# Tuning a minibinder against a peptidyl-prolyl cis-trans isomerase

The starting design was an 83-residue helical minibinder that laid its third and fourth helices against a peptidyl-prolyl cis-trans isomerase.

Target sequence: MITTASGLQYEDTTPGTGAEAQKGNYVSVHYTGWLYENGQKGMKFDSSKDRGEPFEFPLGDGMVIQGWDEGVQGMKVGGTRLLLIPSDLGYGPYGAGGVIPPNATLLFEVELLGV

Starting binder: MNKKLVEKLYEFYKENEDFMKELAKEYAGIDLDVELSKEEYYDMFFDMGEKNKDNEEVRPIMQFILMRLGSDFAMEYYKFLKQ

Backbone model:
Amino acid sequence: MITTASGLQYEDTTPGTGAEAQKGNYVSVHYTGWLYENGQKGMKFDSSKDRGEPFEFPLGDGMVIQGWDEGVQGMKVGGTRLLLIPSDLGYGPYGAGGVIPPNATLLFEVELLGV
Amino acid sequence: MNKKLVEKLYEFYKENEDFMKELAKEYAGIDLDVELSKEEYYDMFFDMGEKNKDNEEVRPIMQFILMRLGSDFAMEYYKFLKQ
Repeated sequence: MITTASGLQYEDTTPGTGAEAQKGNYVSVHYTGWLYENGQKGMKFDSSKDRGEPFEFPLGDGMVIQGWDEGVQGMKVGGTRLLLIPSDLGYGPYGAGGVIPPNATLLFEVELLGV
Repeated sequence: MNKKLVEKLYEFYKENEDFMKELAKEYAGIDLDVELSKEEYYDMFFDMGEKNKDNEEVRPIMQFILMRLGSDFAMEYYKFLKQ
């Protein structure tokens, strides 16, 4: 994986060939999220595929966690990227509703469907 | 008020009652009543979000909920916060 200055780690498992996602774009993704525990993929906590619809958002605007706003930038349509997100770029020291524990490291698999 | 989004939030609430009740108590100061209408709950949710938009403890929790509610809900909420 590549580590950025923020501590985000990422790896393109399938390079995309289409348009590149940039800050300010309105992007469409499918994703799956797991807790990352003891250096391994842990429990799946969410997936857009289980709901049967992509998630769309304005990239770089804070509608999603910081690890997504950074990590989706530079993906190309048709690509799939793994994001390993430290807690300060994720859901932080308080977690989220008993589903995401405090200080959780997250693994996301993100497929960019459109820009 | 978008009836589809009102229903989406209510269904999420019913499936996540303990979590959503705790959230409302902690960050809106509201003990949820079983007699609260779907529309009143929708308004309370948006108000709580606005009042806590700069709260670093709350913002990631709201981002988590919005991703699970879906793009249409998340965009309406985002538009509300920016206006």

On helix 3, the binder's Met67 sat among the target's Tyr31, Phe55 and Trp68, while its Phe64 met the target's Phe45, Tyr91, Ala96 and Ile100. Helix 4 covered the target's surface around Pro58 and Met63. All structures and binding outcomes here were computed, and none was checked by experiment.

Each trial altered the template, meaning the best design up to that point.

## Trial 1: F64I

Predicted affinity fell with F64I. Isoleucine touched the same target residues as phenylalanine and added Val99, so the local contacts did not explain the drop, though a few were lost elsewhere. A flat ring may fit here better than a branched chain. Phe64 stayed.

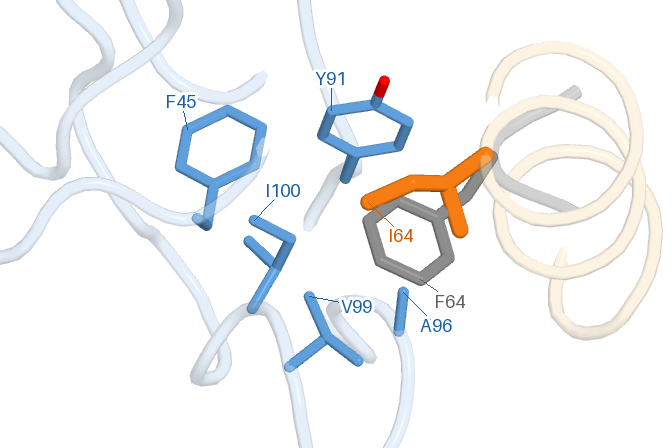
F64I, with the old side chain gray, the new one orange, and target Phe45, Tyr91, Ala96, Val99 and Ile100 blue. Throughout, dashed lines are the polar contacts of just the one model drawn; the text counts only contacts that most of the models share.

## Trial 2: M75K and Y78R

Together, M75K and Y78R on helix 4 left predicted affinity about level. Lys75 formed a salt bridge with target Glu56 but lost methionine's contacts with Pro58 and Met63. Arg78 replaced a hydrogen bond to target Asp61 with a salt bridge. Charge pairing may have just offset the lost packing, and neither change was kept.

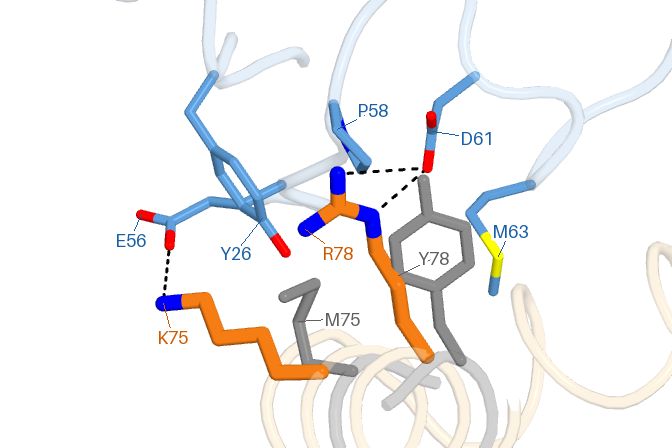
M75K and Y78R beside target Tyr26, Glu56, Pro58, Asp61 and Met63.

## Trial 3: G70W and Y78K

G70W with Y78K gave a far poorer predicted binder and was dropped. The complex could not be modelled reliably, leaving no new contacts to interpret. The binder's loop residue Gly70 had only grazed target Glu53 and Phe55, while Tyr78 had rested on target Pro58, Asp61 and Met63. Crowding the loop, removing the ring or both could have been responsible.

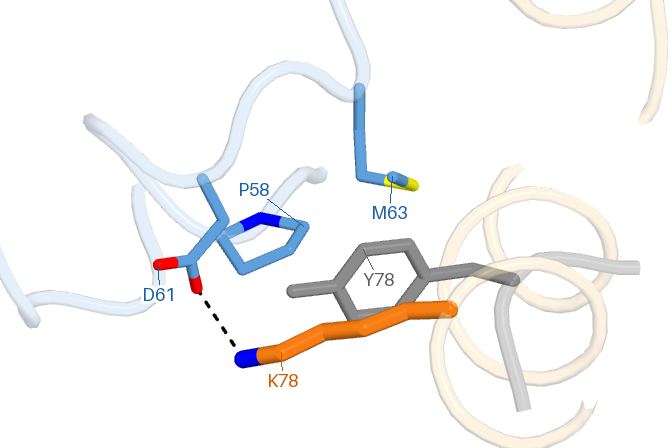
Y78K with target Pro58, Asp61 and Met63.

## Trial 4: F64M

F64M was predicted to impair binding. Methionine kept target Tyr91 and Ala96 but no longer reached Phe45 or Ile100, suggesting that a flexible chain filled this hydrophobic patch less well. The binder's Tyr78 also lost its hydrogen bond to target Asp61. The template stood.

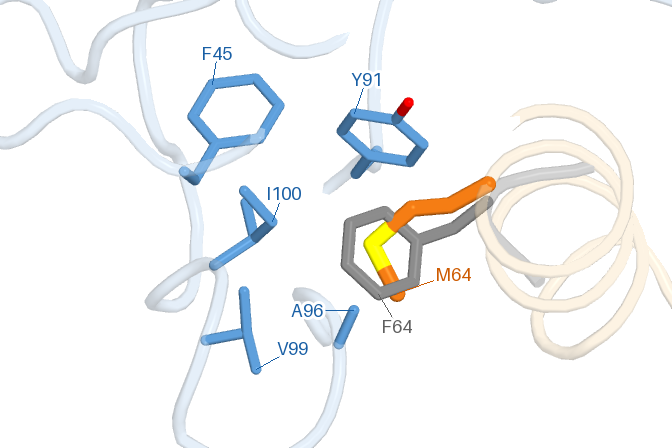
F64M among target Phe45, Tyr91, Ala96, Val99 and Ile100.

## Trial 5: E57Y and M67R

The pair E57Y and M67R was predicted to be neutral and was not adopted. Tyr57 added target Pro93 to the existing Tyr94 contact. Arg67 retained methionine's aromatic neighbours, hydrogen-bonded to target Tyr31 and Tyr91, and paired with Asp46. The cost of burying a charge may have cancelled those gains.

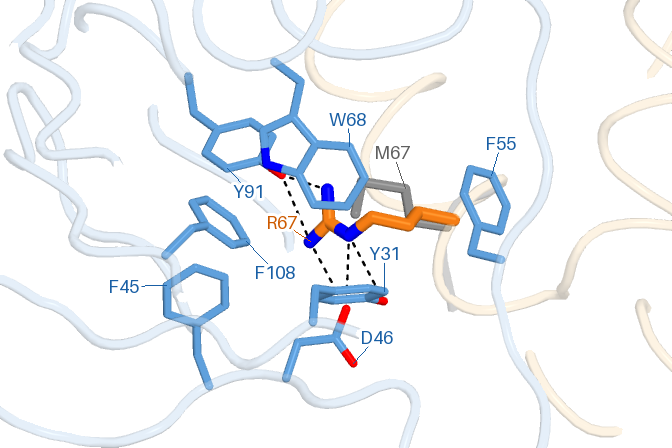
M67R with target Tyr31, Asp46, Phe55, Trp68, Tyr91 and Phe108.

## Trial 6: P60R

With P60R, predicted affinity rose. Proline on helix 3 had touched only target Tyr91. Arginine kept that contact, lay against Gly92 and hydrogen-bonded to the backbone of Asp88, plausibly helping because it offers both reach and donors for an exposed carbonyl. The binder's Arg68 also gained a bond to the backbone of target Phe45. This became the template.

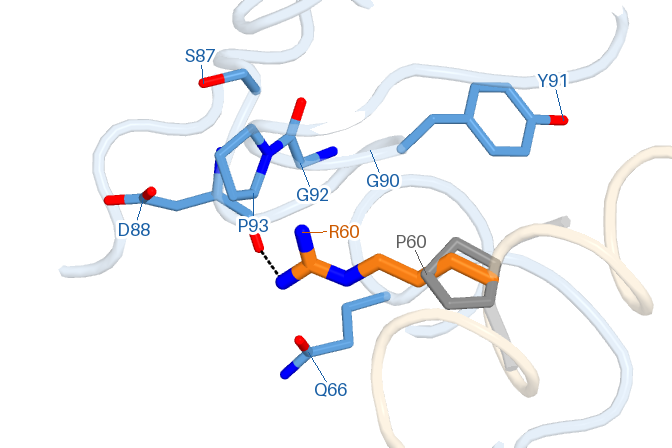
P60R near target Asp88, Gly90, Tyr91 and Gly92.

## Trial 7: R68W

R68W made the design less likely to bind, by the model. Arginine's hydrogen bond to the backbone of target Phe45 disappeared, and tryptophan bonded to target Arg51 only through its own backbone. The large ring apparently found little use at this polar spot, so Arg68 remained.

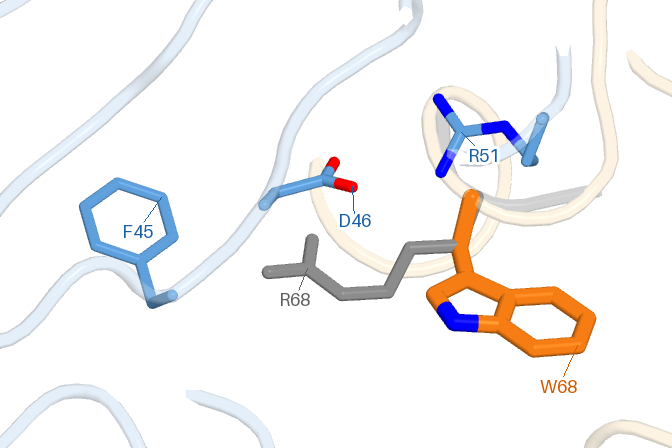
R68W beside target Phe45, Asp46 and Arg51.

## Trial 8: E57Q

E57Q scarcely moved predicted affinity. Glutamate and glutamine both leaned on target Tyr94, which suggests the charge mattered little. The template kept Glu57.

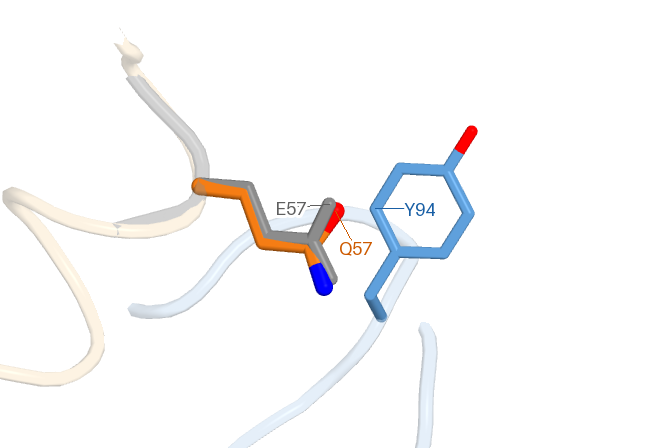
E57Q next to target Tyr94.

## Trial 9: F19W and A74L

Combining F19W and A74L produced a better predicted binder. On helix 1, Trp19 extended the contact with target Gly97 to Ala96. On helix 4, Leu74 reached target Phe57 as well as alanine's partners, Phe55 and Met63. Both larger side chains probably buried more nonpolar surface, though their contributions could not be separated. Both were carried forward.

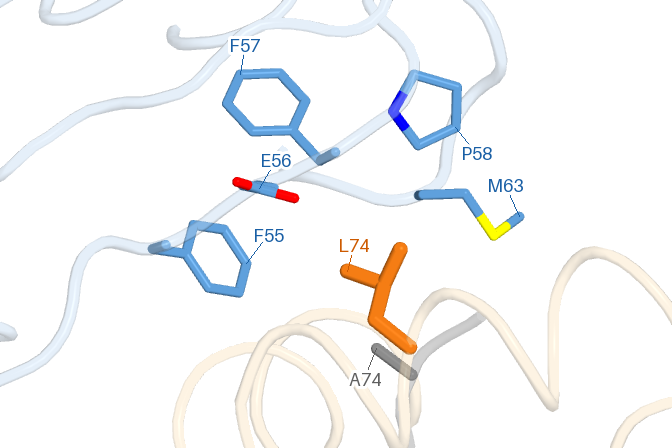
A74L against target Phe55, Phe57, Pro58 and Met63.

## Trial 10: Q63F and F64L

Q63F plus F64L sent predicted affinity sharply down. Phe63 gave up glutamine's hydrogen bonds to the backbone of target Gly62 and Val64 while gaining contact with Trp68 and Tyr91. Leu64 lost target Gly97, Val99 and Ile100. Added bulk at one position, thinner packing at the other or both may have done the damage, and the pair was discarded.

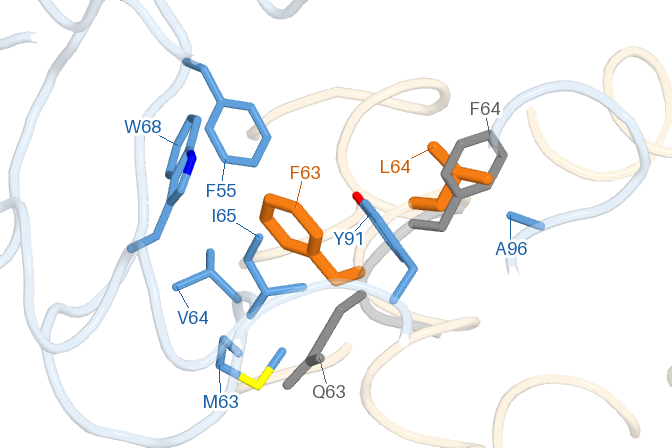
Q63F and F64L with target Val64, Ile65, Trp68, Tyr91 and Ala96.

## Trial 11: Q63E

Q63E was predicted to be very harmful. Glutamate lost glutamine's backbone hydrogen bonds and its packing against target Val64 and Ile65, merely brushing Met63. A carboxylate cannot donate hydrogen bonds and is costly to strip of water, which probably made it a poor match for this site. The template was unchanged.

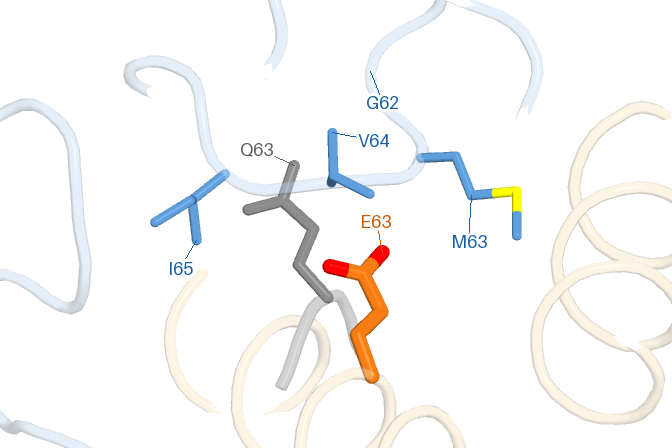
Q63E beside target Gly62, Met63, Val64 and Ile65.

## Trial 12: E26K and Q63A

E26K and Q63A together were predicted to improve binding, and both entered the template. Ala63 still nestled against target Val64 and Ile65 without glutamine's hydrogen bonds, so those bonds were apparently dispensable. Position 26 on helix 1 had no lasting target contact before or after. The contacts did not explain the gain, and neither change could be credited alone.

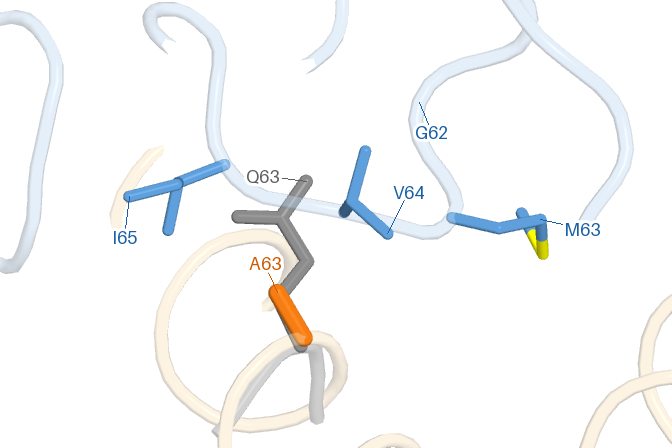
Q63A beside target Gly62, Met63, Val64 and Ile65.

## Trial 13: R60K

After R60K, predicted affinity was much the same. Lysine preserved arginine's contacts with target Asp88, Tyr91 and Gly92 and added a hydrogen bond to the Gly90 backbone. Either long, positive donor seemed to serve, and Arg60 stayed.

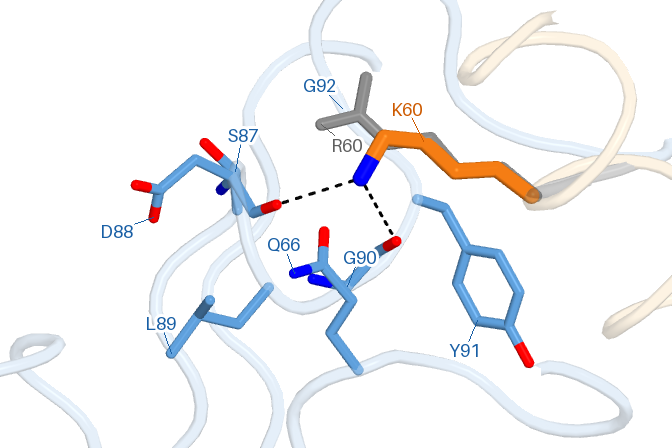
R60K near target Asp88, Gly90, Tyr91 and Gly92.

## Trial 14: E57Q and F64S

With E57Q and F64S, the design was much less likely to bind, by the model. Gln57 added a hydrogen bond to the backbone of target Tyr91, but Ser64 lost target Ala96, Gly97 and Ile100, keeping only Tyr91. Since E57Q alone had been neutral on an earlier template, the small, polar serine was the likelier cause. Neither was kept.

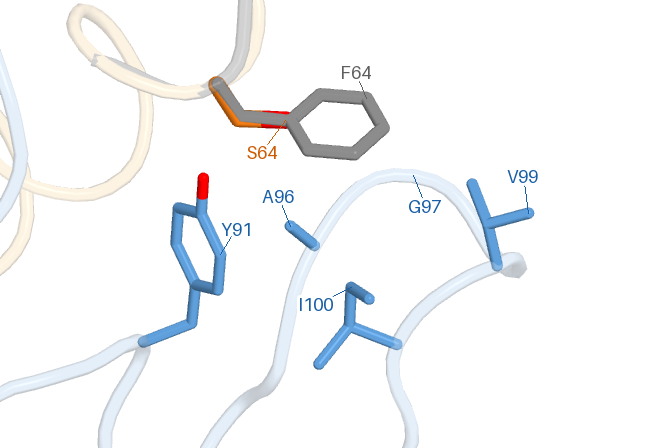
F64S with target Tyr91, Ala96, Gly97, Val99 and Ile100.

## Trial 15: E57Q

E57Q alone, now on the current template, was predicted to be harmless but no help, and was left out. Glutamine rested on target Tyr94 just as glutamate had. That strengthened the case that serine caused the preceding drop.

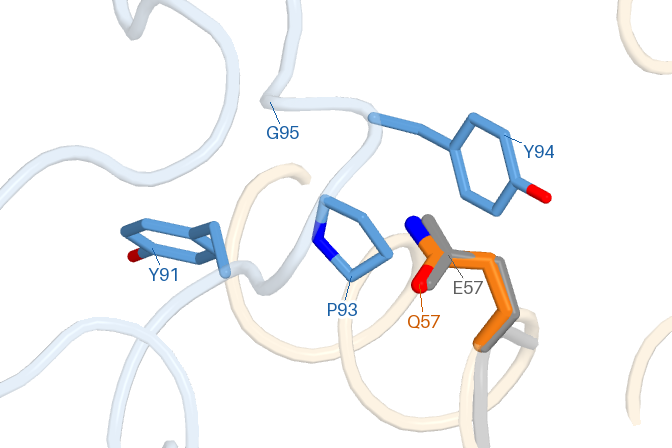
E57Q near target Tyr91, Pro93, Tyr94 and Gly95.

## Trial 16: L81M

L81M gave a comparable predicted binder. Leucine near the end of helix 4 had touched target Met63, whereas methionine made no consistent contact, implying that this peripheral interaction contributed little. Leu81 was retained.

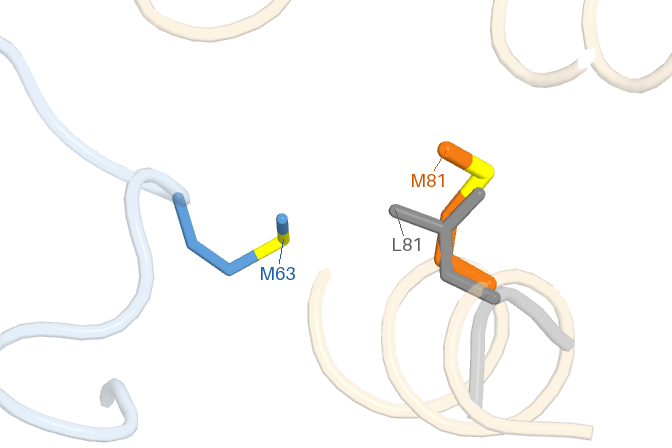
L81M with target Met63.

## Trial 17: R68K

Predicted affinity held steady with R68K. Like arginine, lysine hydrogen-bonded to the backbone of target Phe45 and formed a salt bridge with Asp46. It also avoided arginine's close approach to the like-charged target Arg51, without evident benefit. The template kept Arg68.

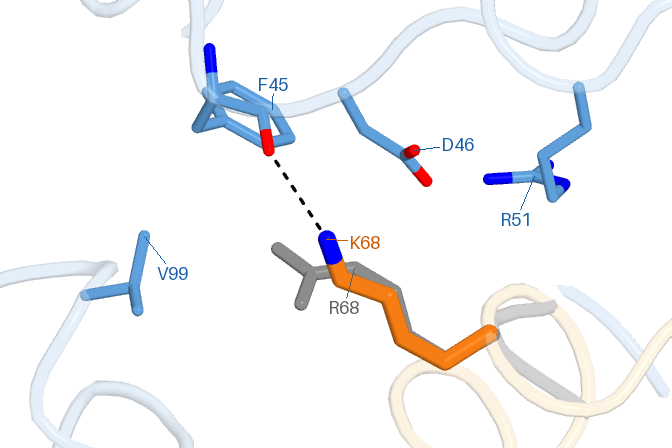
R68K beside target Phe45, Asp46, Arg51 and Val99.

## Trial 18: F64T

F64T was predicted to impair binding severely and was rejected. Threonine touched target Tyr91 and Ala96 but lost Gly97 and Ile100, and the binder's Ala63, Met67 and Arg68 also shed contacts. New interactions between helix 1 and target Tyr94 did not compensate. Threonine was probably too small and polar to replace the ring.

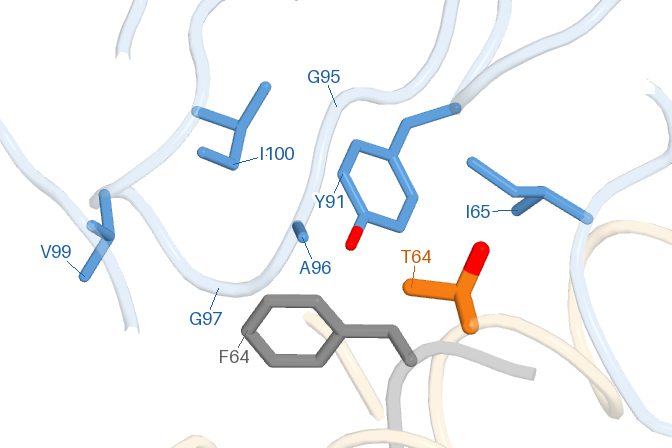
F64T among target Ile65, Tyr91, Ala96, Gly97 and Ile100.

## The design with F19W, E26K, P60R, Q63A and A74L

The template from trial 12 was the best overall. It was a far better predicted binder than the starting design, and its interface was modelled with confidence.

Final binder: MNKKLVEKLYEFYKENEDWMKELAKKYAGIDLDVELSKEEYYDMFFDMGEKNKDNEEVRRIMAFILMRLGSDFLMEYYKFLKQ

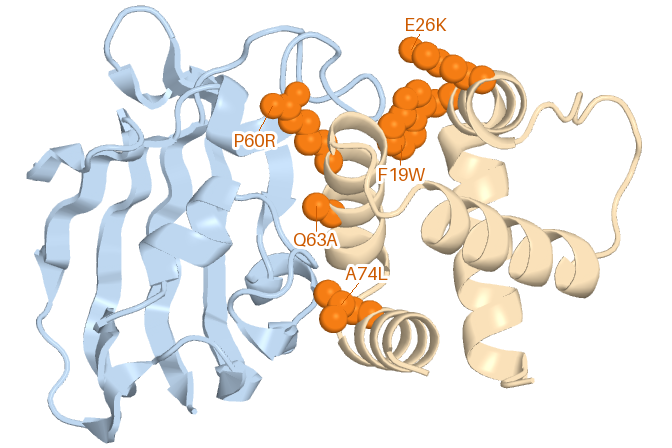
The whole final complex, with the target pale blue, the binder pale orange and the side chains changed by F19W, E26K, P60R, Q63A and A74L as orange spheres.

## What this target wants from a binder

The predictions favored a hydrophobic centre on helix 3, with Phe64 against target Tyr91, Ala96 and Ile100, and Met67 in the target's aromatic pocket. Every design that replaced Phe64 fared worse, even with another hydrophobic residue. On either side, binder positions 60 and 68 suited arginine or lysine, able to reach the target's backbone at Asp88 and Phe45.

On helix 4, the favored design spread Leu74, Met75 and Tyr78 over the target's surface around Phe57, Pro58 and Met63. The binder's Leu74 was supported only together with Trp19, and its small Ala63 only together with Lys26. Binder positions 57 and 81 tolerated the changes tried.

The predictions argued against small polar residues at binder position 64, glutamate at 63 and tryptophan at 68, as well as G70W with Y78K and Q63F with F64L. Extra salt bridges or hydrogen bonds did not reliably raise predicted affinity.